# Designing a minibinder for a putative pre-16S rRNA nuclease

The target is a putative pre-16S rRNA nuclease from Candidatus Daviesbacteria.

Target sequence: MKYLGVDFGLKKIGLAISEGSFATPFEVLHIKNKKDALQKILQVVEKEEINEIIMGLPDSGIRFKILKFANKLRLIASVKIVEETLTSHNAKRQMIETGLGKKKRTEEDAYSAALILQDYLDNL

Starting binder: QVVDEDALGLSPEEIEMMDTISPRGRRLMRRVFRESAGDPDGKAIRDEAVEAYVDFILRFLDDDDQ

Backbone model:
Amino acid sequence: MKYLGVDFGLKKIGLAISEGSFATPFEVLHIKNKKDALQKILQVVEKEEINEIIMGLPDSGIRFKILKFANKLRLIASVKIVEETLTSHNAKRQMIETGLGKKKRTEEDAYSAALILQDYLDNL
Amino acid sequence: QVVDEDALGLSPEEIEMMDTISPRGRRLMRRVFRESAGDPDGKAIRDEAVEAYVDFILRFLDDDDQ
């Protein structure tokens, strides 16, 4: 079973990949619009032979946008939506608070996606 | 926690249609990528198929904010 972790954002989407119990950051997608996002995710799903998308759902103002986008992703792959856990949330805050270098900050969304996916895998 | 699919705001009719369409669309995309691998025109074939399928998704799941 090969998983794709997704940290959805309106302009950037973080991706992580797992082929077992260990998630790794994969890519950050810079998107122009909803169509562009779907095209790029579909390419990744097929190229990496993803079986299931694990999509994070934060307690934020874009929850319904995430749910609507997930509906569309279900036509691309199997989708599970998971609430962002306290552990995942705290790790993201810690990364921001430590003032990571510019290179690590540009990878922030992919690392965030890996935390989301890893938390899901740890609770299987 | 995994969110229940019913919380996605889809009608029973929409869910039934997705269950019918999704396996077929996924198989089609997998087939396109498999069969176009190693083709000199493979990238163009995949790009066109991806765009067409995404256009279908966007029309099928009407997300028009009028």
């Amino acid at each position: 079973m090969k998983y794709l972790g997704v940290d959805f954002g309106l302009k950037k989407i973080g991706l992580a990949i797992s082929e077992g119990s260990f998630a790794t950051p994969f890519e950050v997608l810079h998107i122009k619009n909803k169509k562009d996002a779907l095209q790029k995710i579909l390419q990744v799903v097929e190229k990496e032979e993803i079986n299931e998308i694990i999509m994070g759902l934060p307690d934020s103002g874009i929850r319904f946008k995430i749910l609507k986008f997930a509906n569309k992703l279900r036509l691309i792959a199997s989708v599970k939506i998971v609430e962002e856990t306290l552990t995942s949330h705290n790790a993201k805050r810690q990364m921001i608070e430590t003032g990571l270098g510019k290179k690590k900050r540009t990878e922030e969304d992919a690392y965030s996606a890996a935390l989301i996916l890893q938390d899901y895998l740890d609770n299987l | 926690q995994v969110v229940d699919e019913d919380a996605l705001g889809l009608s029973p009719e929409e869910i039934e249609m997705m269950d019918t369409i999704s396996p077929r669309g996924r198989r089609l995309m997998r087939r396109v990528f498999r069969e176009s691998a190693g083709d000199p025109d493979g990238k163009a074939i995949r790009d066109e198929a991806v765009e067409a399928y995404v256009d279908f998704i966007l029309r099928f799941l009407d997300d028009d904010d009028q």

All structures and binding outcomes here are computed predictions, not measurements.

## 1. Position 55

Changing aspartate 55 to asparagine, in the binder's second helix, is predicted to leave binding about the same. A salt bridge to the target's Lys35 becomes a hydrogen bond, so a neutral polar group seems sufficient. The starting binder remains the best design so far.

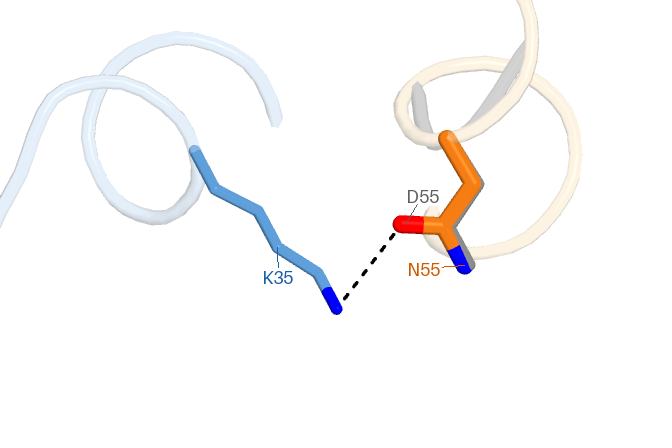
Aspartate 55 to asparagine beside Lys35, with the old side chain gray, the new one orange and target residues blue. The close-ups each come from a single predicted structure, whose polar contacts are dashed; the text follows the consensus of the predictions, so the two can differ.

## 2. Positions 1 and 26

Together, glutamine 1 to glutamate and arginine 26 to tyrosine are predicted to diminish binding sharply, leaving no reliable model of the complex. Originally, Gln1 pairs backbones with the target's Glu83, while Arg26, in the first helix, hydrogen bonds to the target backbone at Arg74 and Ala77. Either substitution could be responsible, and neither is kept.

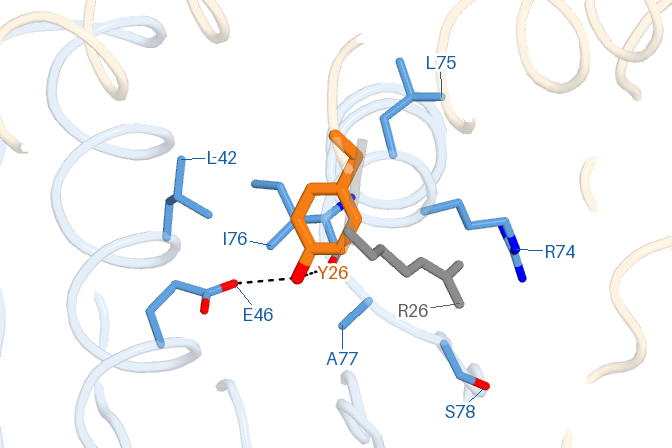
Arginine 26 to tyrosine near target residues including Arg74, Ile76 and Ala77.

## 3. Position 47

Aspartate 47 to glycine is also predicted to diminish binding greatly, and the binder's placement becomes uncertain. Glycine cannot reproduce the side-chain hydrogen bond to the target's Gln43, and its flexibility may weaken the second helix. Asp47 stays.

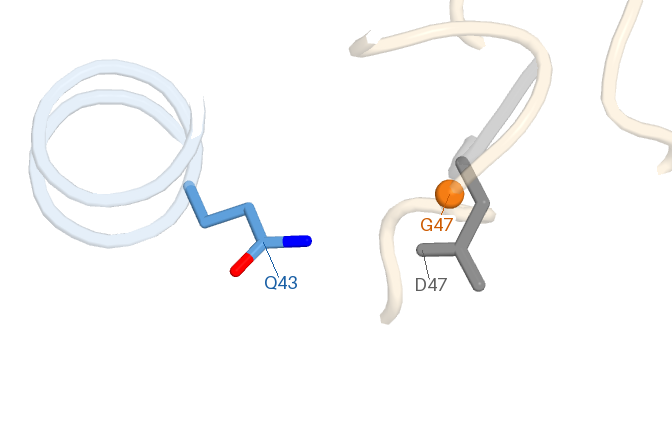
Aspartate 47 to glycine beside the target's Gln43.

## 4. Positions 26 and 46

With arginine 26 to tyrosine and arginine 46 to histidine, binding is predicted to diminish steeply, again without a dependable structure. Arg46 only grazes the target's Gln43, so suspicion falls on Tyr26, shared with variant 2, although it is never tested alone. Its rigid ring may be unable to reach the backbone groups arginine binds. Both are discarded.

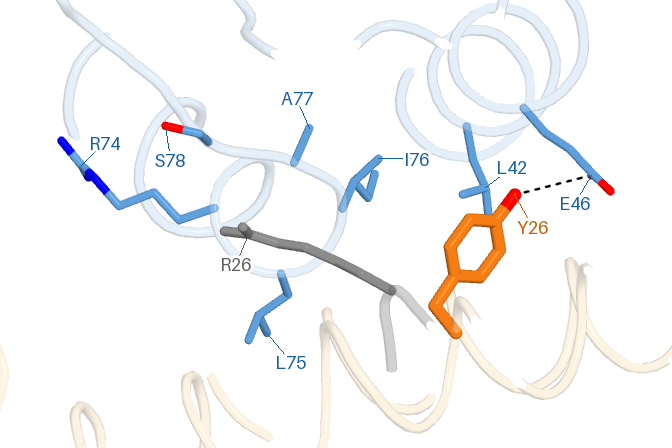
Arginine 26 to tyrosine, with the target's Arg74 through Ser78 among the residues drawn.

## 5. Position 1

Glutamine 1 to valine is predicted to diminish binding. The binder's N-terminal loop keeps its backbone hydrogen bond to Glu83, in a target strand, so the contacts do not explain the loss. Gln1 is retained.

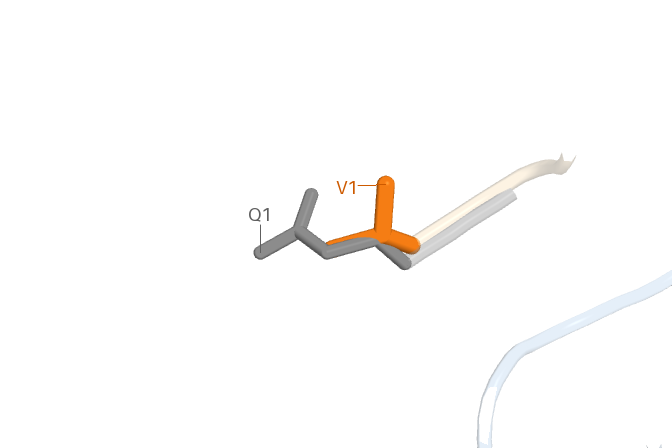
Glutamine 1 to valine, with no target residue close enough to draw.

## 6. Position 5

Reversing a loop charge, glutamate 5 to arginine, makes little difference to predicted binding. The salt bridge to the target's Arg74 disappears, as does binder Val3's contact with target Glu83, suggesting that both are dispensable. The starting design stands.

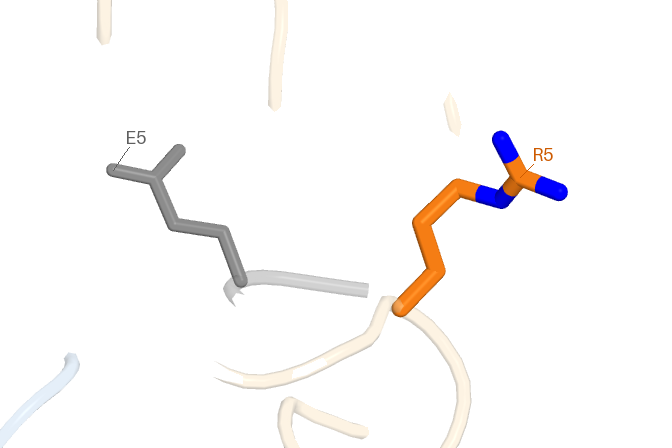
Glutamate 5 to arginine, with the old binder laid onto the new pose and no target residue near enough to draw.

## 7. Positions 1 and 58

Combining glutamine 1 to valine with leucine 58 to tyrosine is predicted to diminish binding. In the second helix, Tyr58 keeps leucine's contacts with the target's Lys34, Lys35, Leu38 and Lys72 and adds a hydrogen bond to Lys34's backbone, while binder Glu51 loses its salt bridge to Lys35. Val1 alone gives a comparable setback, so tyrosine need not be the cause. Neither is adopted.

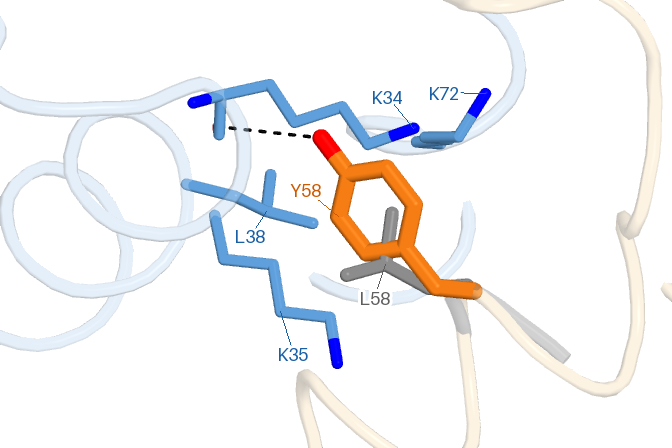
Leucine 58 to tyrosine among the target's Lys34, Lys35, Leu38 and Lys72.

## 8. Position 33

Phenylalanine 33 to leucine, in the first helix, is predicted to diminish binding severely, with no trustworthy complex. Phe33 lies against the target's Gln43, Glu46 and Lys47. These polar residues have hydrocarbon stems, which a broad ring probably covers better than leucine can. Phe33 stays.

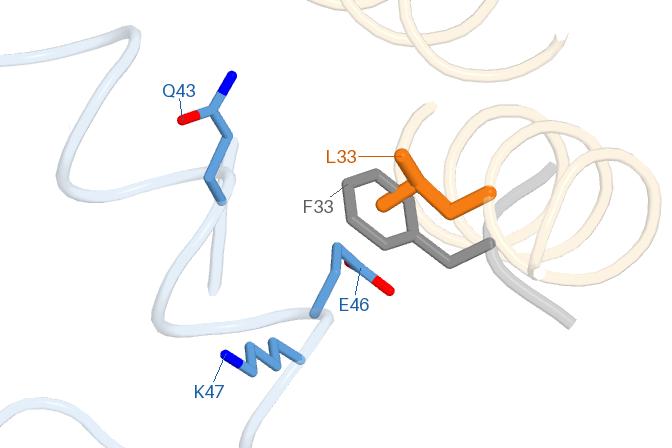
Phenylalanine 33 to leucine facing the target's Gln43, Glu46 and Lys47.

## 9. Position 7

Alanine 7 to phenylalanine leaves predicted binding essentially unchanged. This loop residue goes from brushing the target's Leu67 to resting against Arg74, and binder Leu8 reaches target Phe64. The added contact brings no evident benefit, and Ala7 remains.

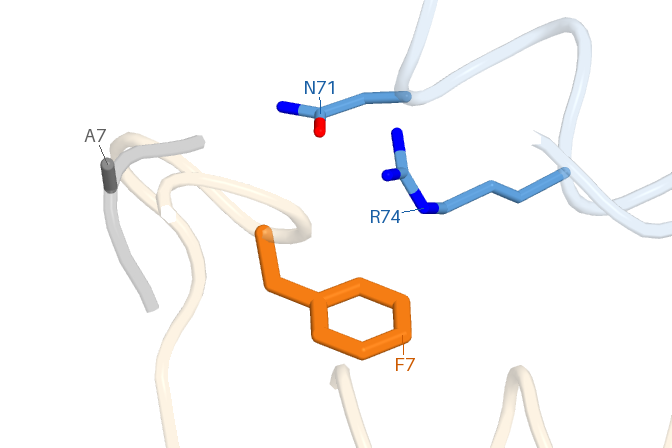
Alanine 7 to phenylalanine near the target's Asn71 and Arg74, with the old binder laid onto the new pose.

## 10. Position 33

For phenylalanine 33 to methionine, binding is predicted to diminish greatly. Methionine touches the target's Glu46 but loses Gln43 and Lys47. New contacts elsewhere, binder Tyr53 with target Leu42 and binder Asp64 with target Lys68, do not compensate. Hydrophobicity alone seems insufficient, and phenylalanine is kept.

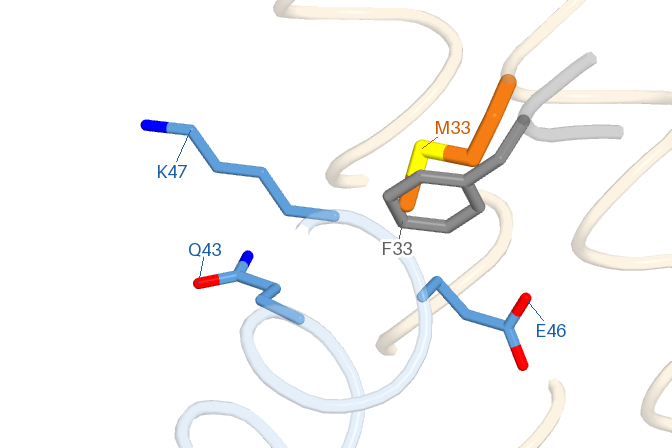
Phenylalanine 33 to methionine beside the target's Gln43, Glu46 and Lys47.

## 11. Positions 30 and 61

Arginine 30 to leucine, paired with leucine 61 to valine, is predicted to diminish binding sharply, leaving the arrangement unresolved. Arg30 lightly touches the target's Glu46, and Leu61, just past the second helix, leans on the target's Lys72 and Leu75. Lost charge or shorter reach could each matter. Both are dropped.

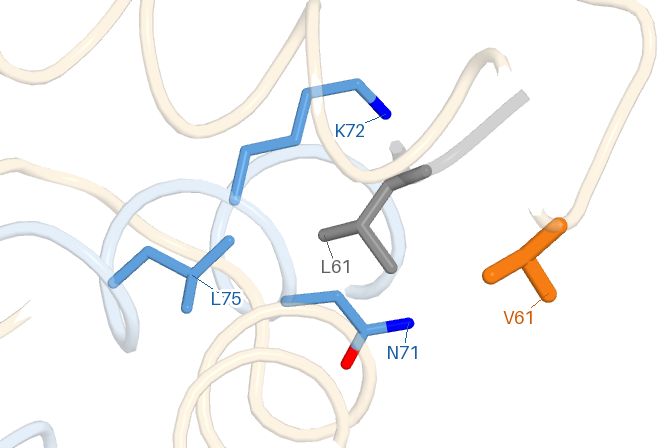
Leucine 61 to valine near the target's Asn71, Lys72 and Leu75, with the variant laid onto the earlier design's pose.

## 12. Position 33

Phenylalanine 33 to lysine is predicted to diminish binding drastically, yielding no credible complex, although the target's Glu46 offers an opposite charge nearby. Like leucine and methionine, lysine lacks the flat ring that this site appears to need. The starting binder is still the best design so far.

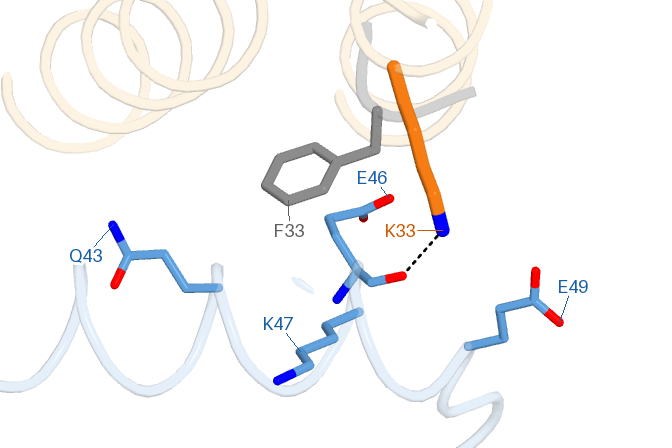
Phenylalanine 33 to lysine near the target's Gln43, Glu46, Lys47 and Glu49.

## 13. Positions 8 and 26

Leucine 8 to valine together with arginine 26 to glutamine is predicted to boost binding. In the N-terminal loop, Val8 preserves contacts with the target's Leu67 and Asn71 and adds Phe64. Gln26 gives up the hydrogen bond to target Ala77, but keeps the one to Arg74's backbone and still lies against Ile76 and Ala77. A flexible hydrogen-bond donor may suit this site better than tyrosine, though neither substitution can be credited alone. This becomes the best design so far.

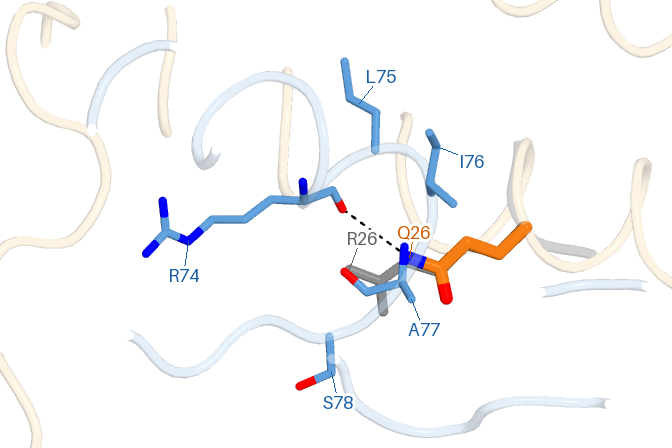
Arginine 26 to glutamine beside the target's Arg74 through Ser78.

## 14. Position 22

Serine 22 to alanine is predicted to boost binding further. The hydrogen bond to the target's Arg74 backbone goes, contact with Leu75 remains, and binder Asp19 gains a salt bridge to Arg74. Alanine may help by stabilizing the first helix and offering Leu75 a nonpolar neighbor. The best design so far now carries Val8, Ala22 and Gln26.

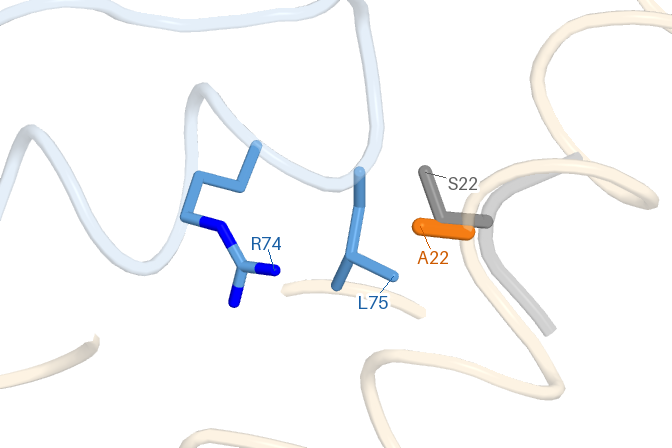
Serine 22 to alanine beside the target's Arg74 and Leu75.

## 15. Positions 7 and 58

Introducing alanine 7 to tyrosine and leucine 58 to phenylalanine scarcely alters predicted binding. Tyr7 settles against the target's Arg74, and Phe58 keeps leucine's partners. Binder Asp19 and Glu51 lose their salt bridges to target Arg74 and Lys35, perhaps offsetting any gain. Neither substitution is carried forward.

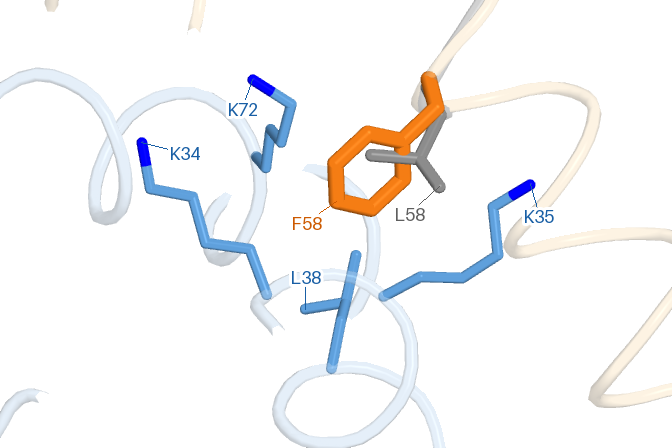
Leucine 58 to phenylalanine among the target's Lys34, Lys35, Leu38 and Lys72.

## 16. Position 7

Alanine 7 to valine is predicted to hold binding level and is not kept. Alanine skims the target's Asn71, and valine skims Arg74 as well. The binder's Asp19 salt bridge disappears without evident cost, so it probably does not explain the gain in variant 14.

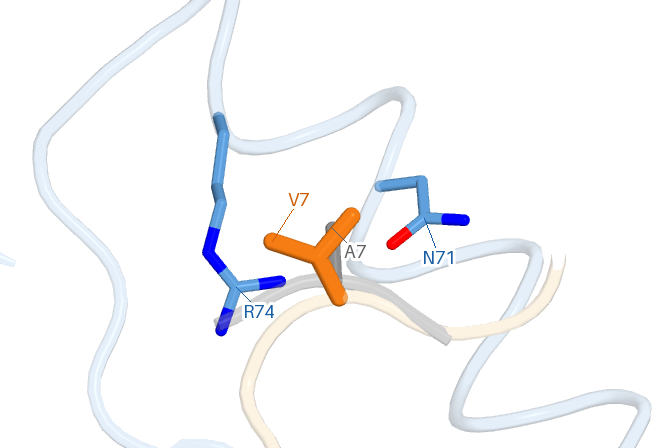
Alanine 7 to valine near the target's Asn71 and Arg74.

## 17. Positions 54 and 61

When valine 54 to arginine accompanies leucine 61 to tyrosine, binding is predicted to diminish steeply, and no convincing complex emerges. Val54, in the second helix, nestles among the target's Lys35, Leu38 and Gln39, where arginine could bring crowding and repulsion. Tyrosine may fit poorly where Leu61 meets the target's Asn71, Lys72 and Leu75. The effects cannot be separated, and both are discarded.

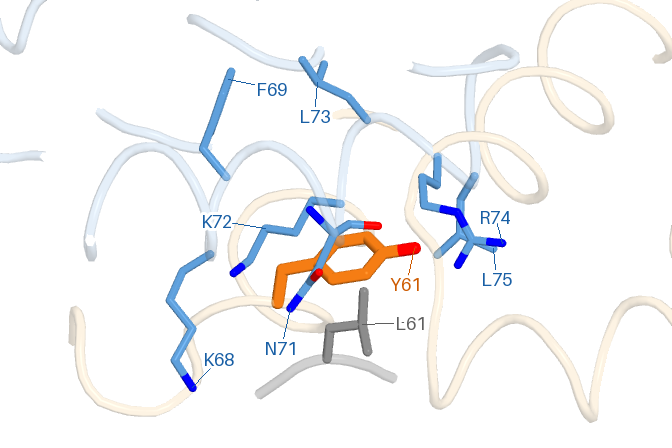
Leucine 61 to tyrosine near target residues including Asn71, Lys72 and Leu75, with the variant laid onto the earlier design's pose.

## 18. Position 60

Phenylalanine 60 to isoleucine has little effect on predicted binding. Both side chains touch the target's Leu75 from the second helix, so a ring seems optional here. The best design so far is unchanged.

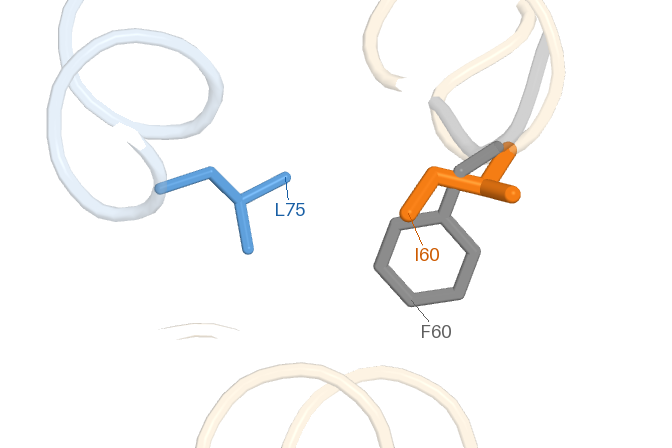
Phenylalanine 60 to isoleucine beside the target's Leu75.

## 19. Position 58

On its own, leucine 58 to phenylalanine is predicted to leave binding much as it was. The ring meets the same target residues, Lys34, Lys35, Leu38 and Lys72, while binder Ile57 trades target Ile76 for Leu38 and the Asp19 and Glu51 salt bridges lapse. Extra bulk appears tolerated without benefit, and Leu58 stays.

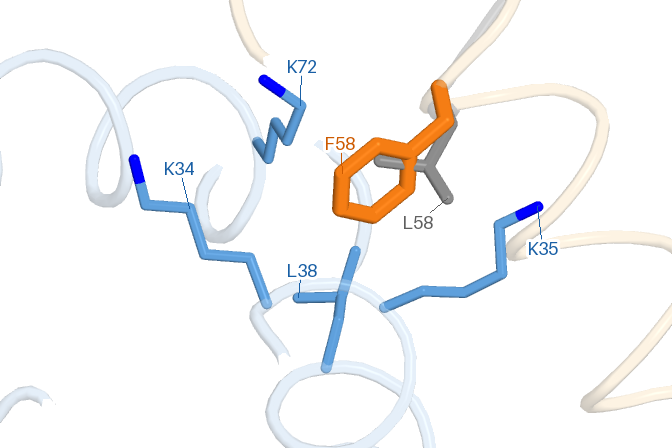
Leucine 58 to phenylalanine, drawn with the target's Lys34, Lys35, Leu38 and Lys72.

## What this target wants from a binder

The best design overall is variant 14, which combines leucine 8 to valine, serine 22 to alanine and arginine 26 to glutamine, and is predicted to boost binding over the start.

Final binder: QVVDEDAVGLSPEEIEMMDTIAPRGQRLMRRVFRESAGDPDGKAIRDEAVEAYVDFILRFLDDDDQ

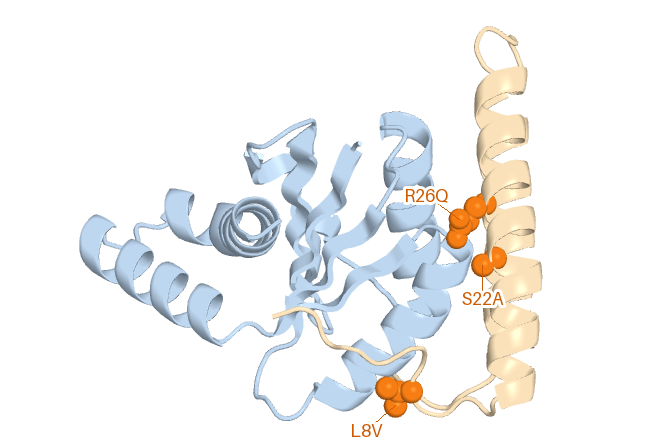
The final complex, with the target pale blue, the binder pale orange and side chains that differ from the start as orange spheres.

The predictions favor nonpolar coverage of the target's helices. Binder Met18, Ile21, Ala22, Tyr53, Ile57, Phe60 and Leu61 surround target Leu75, while Val50, Val54 and Leu58 cover the patch around Leu38 and Leu42. The clearest preference is for phenylalanine at binder position 33, against the target's Gln43, Glu46 and Lys47.

They also favor small, nonpolar alanine at 22, glutamine at 26 together with valine at 8, and keeping Asp47 opposite the target's Gln43. Gln1 is preferred to valine where the N-terminus runs along the target's strand. Binder positions 7, 58 and 60 accept other hydrophobic side chains, and the salt bridges from 5, 19, 51 and 55 appear dispensable.

The substitutions to avoid on these predictions are leucine, methionine or lysine at 33, glycine at 47 and valine at 1. Tyrosine at 26 and replacements at 30, 54 and 61 also warrant caution, although that evidence comes only from paired substitutions.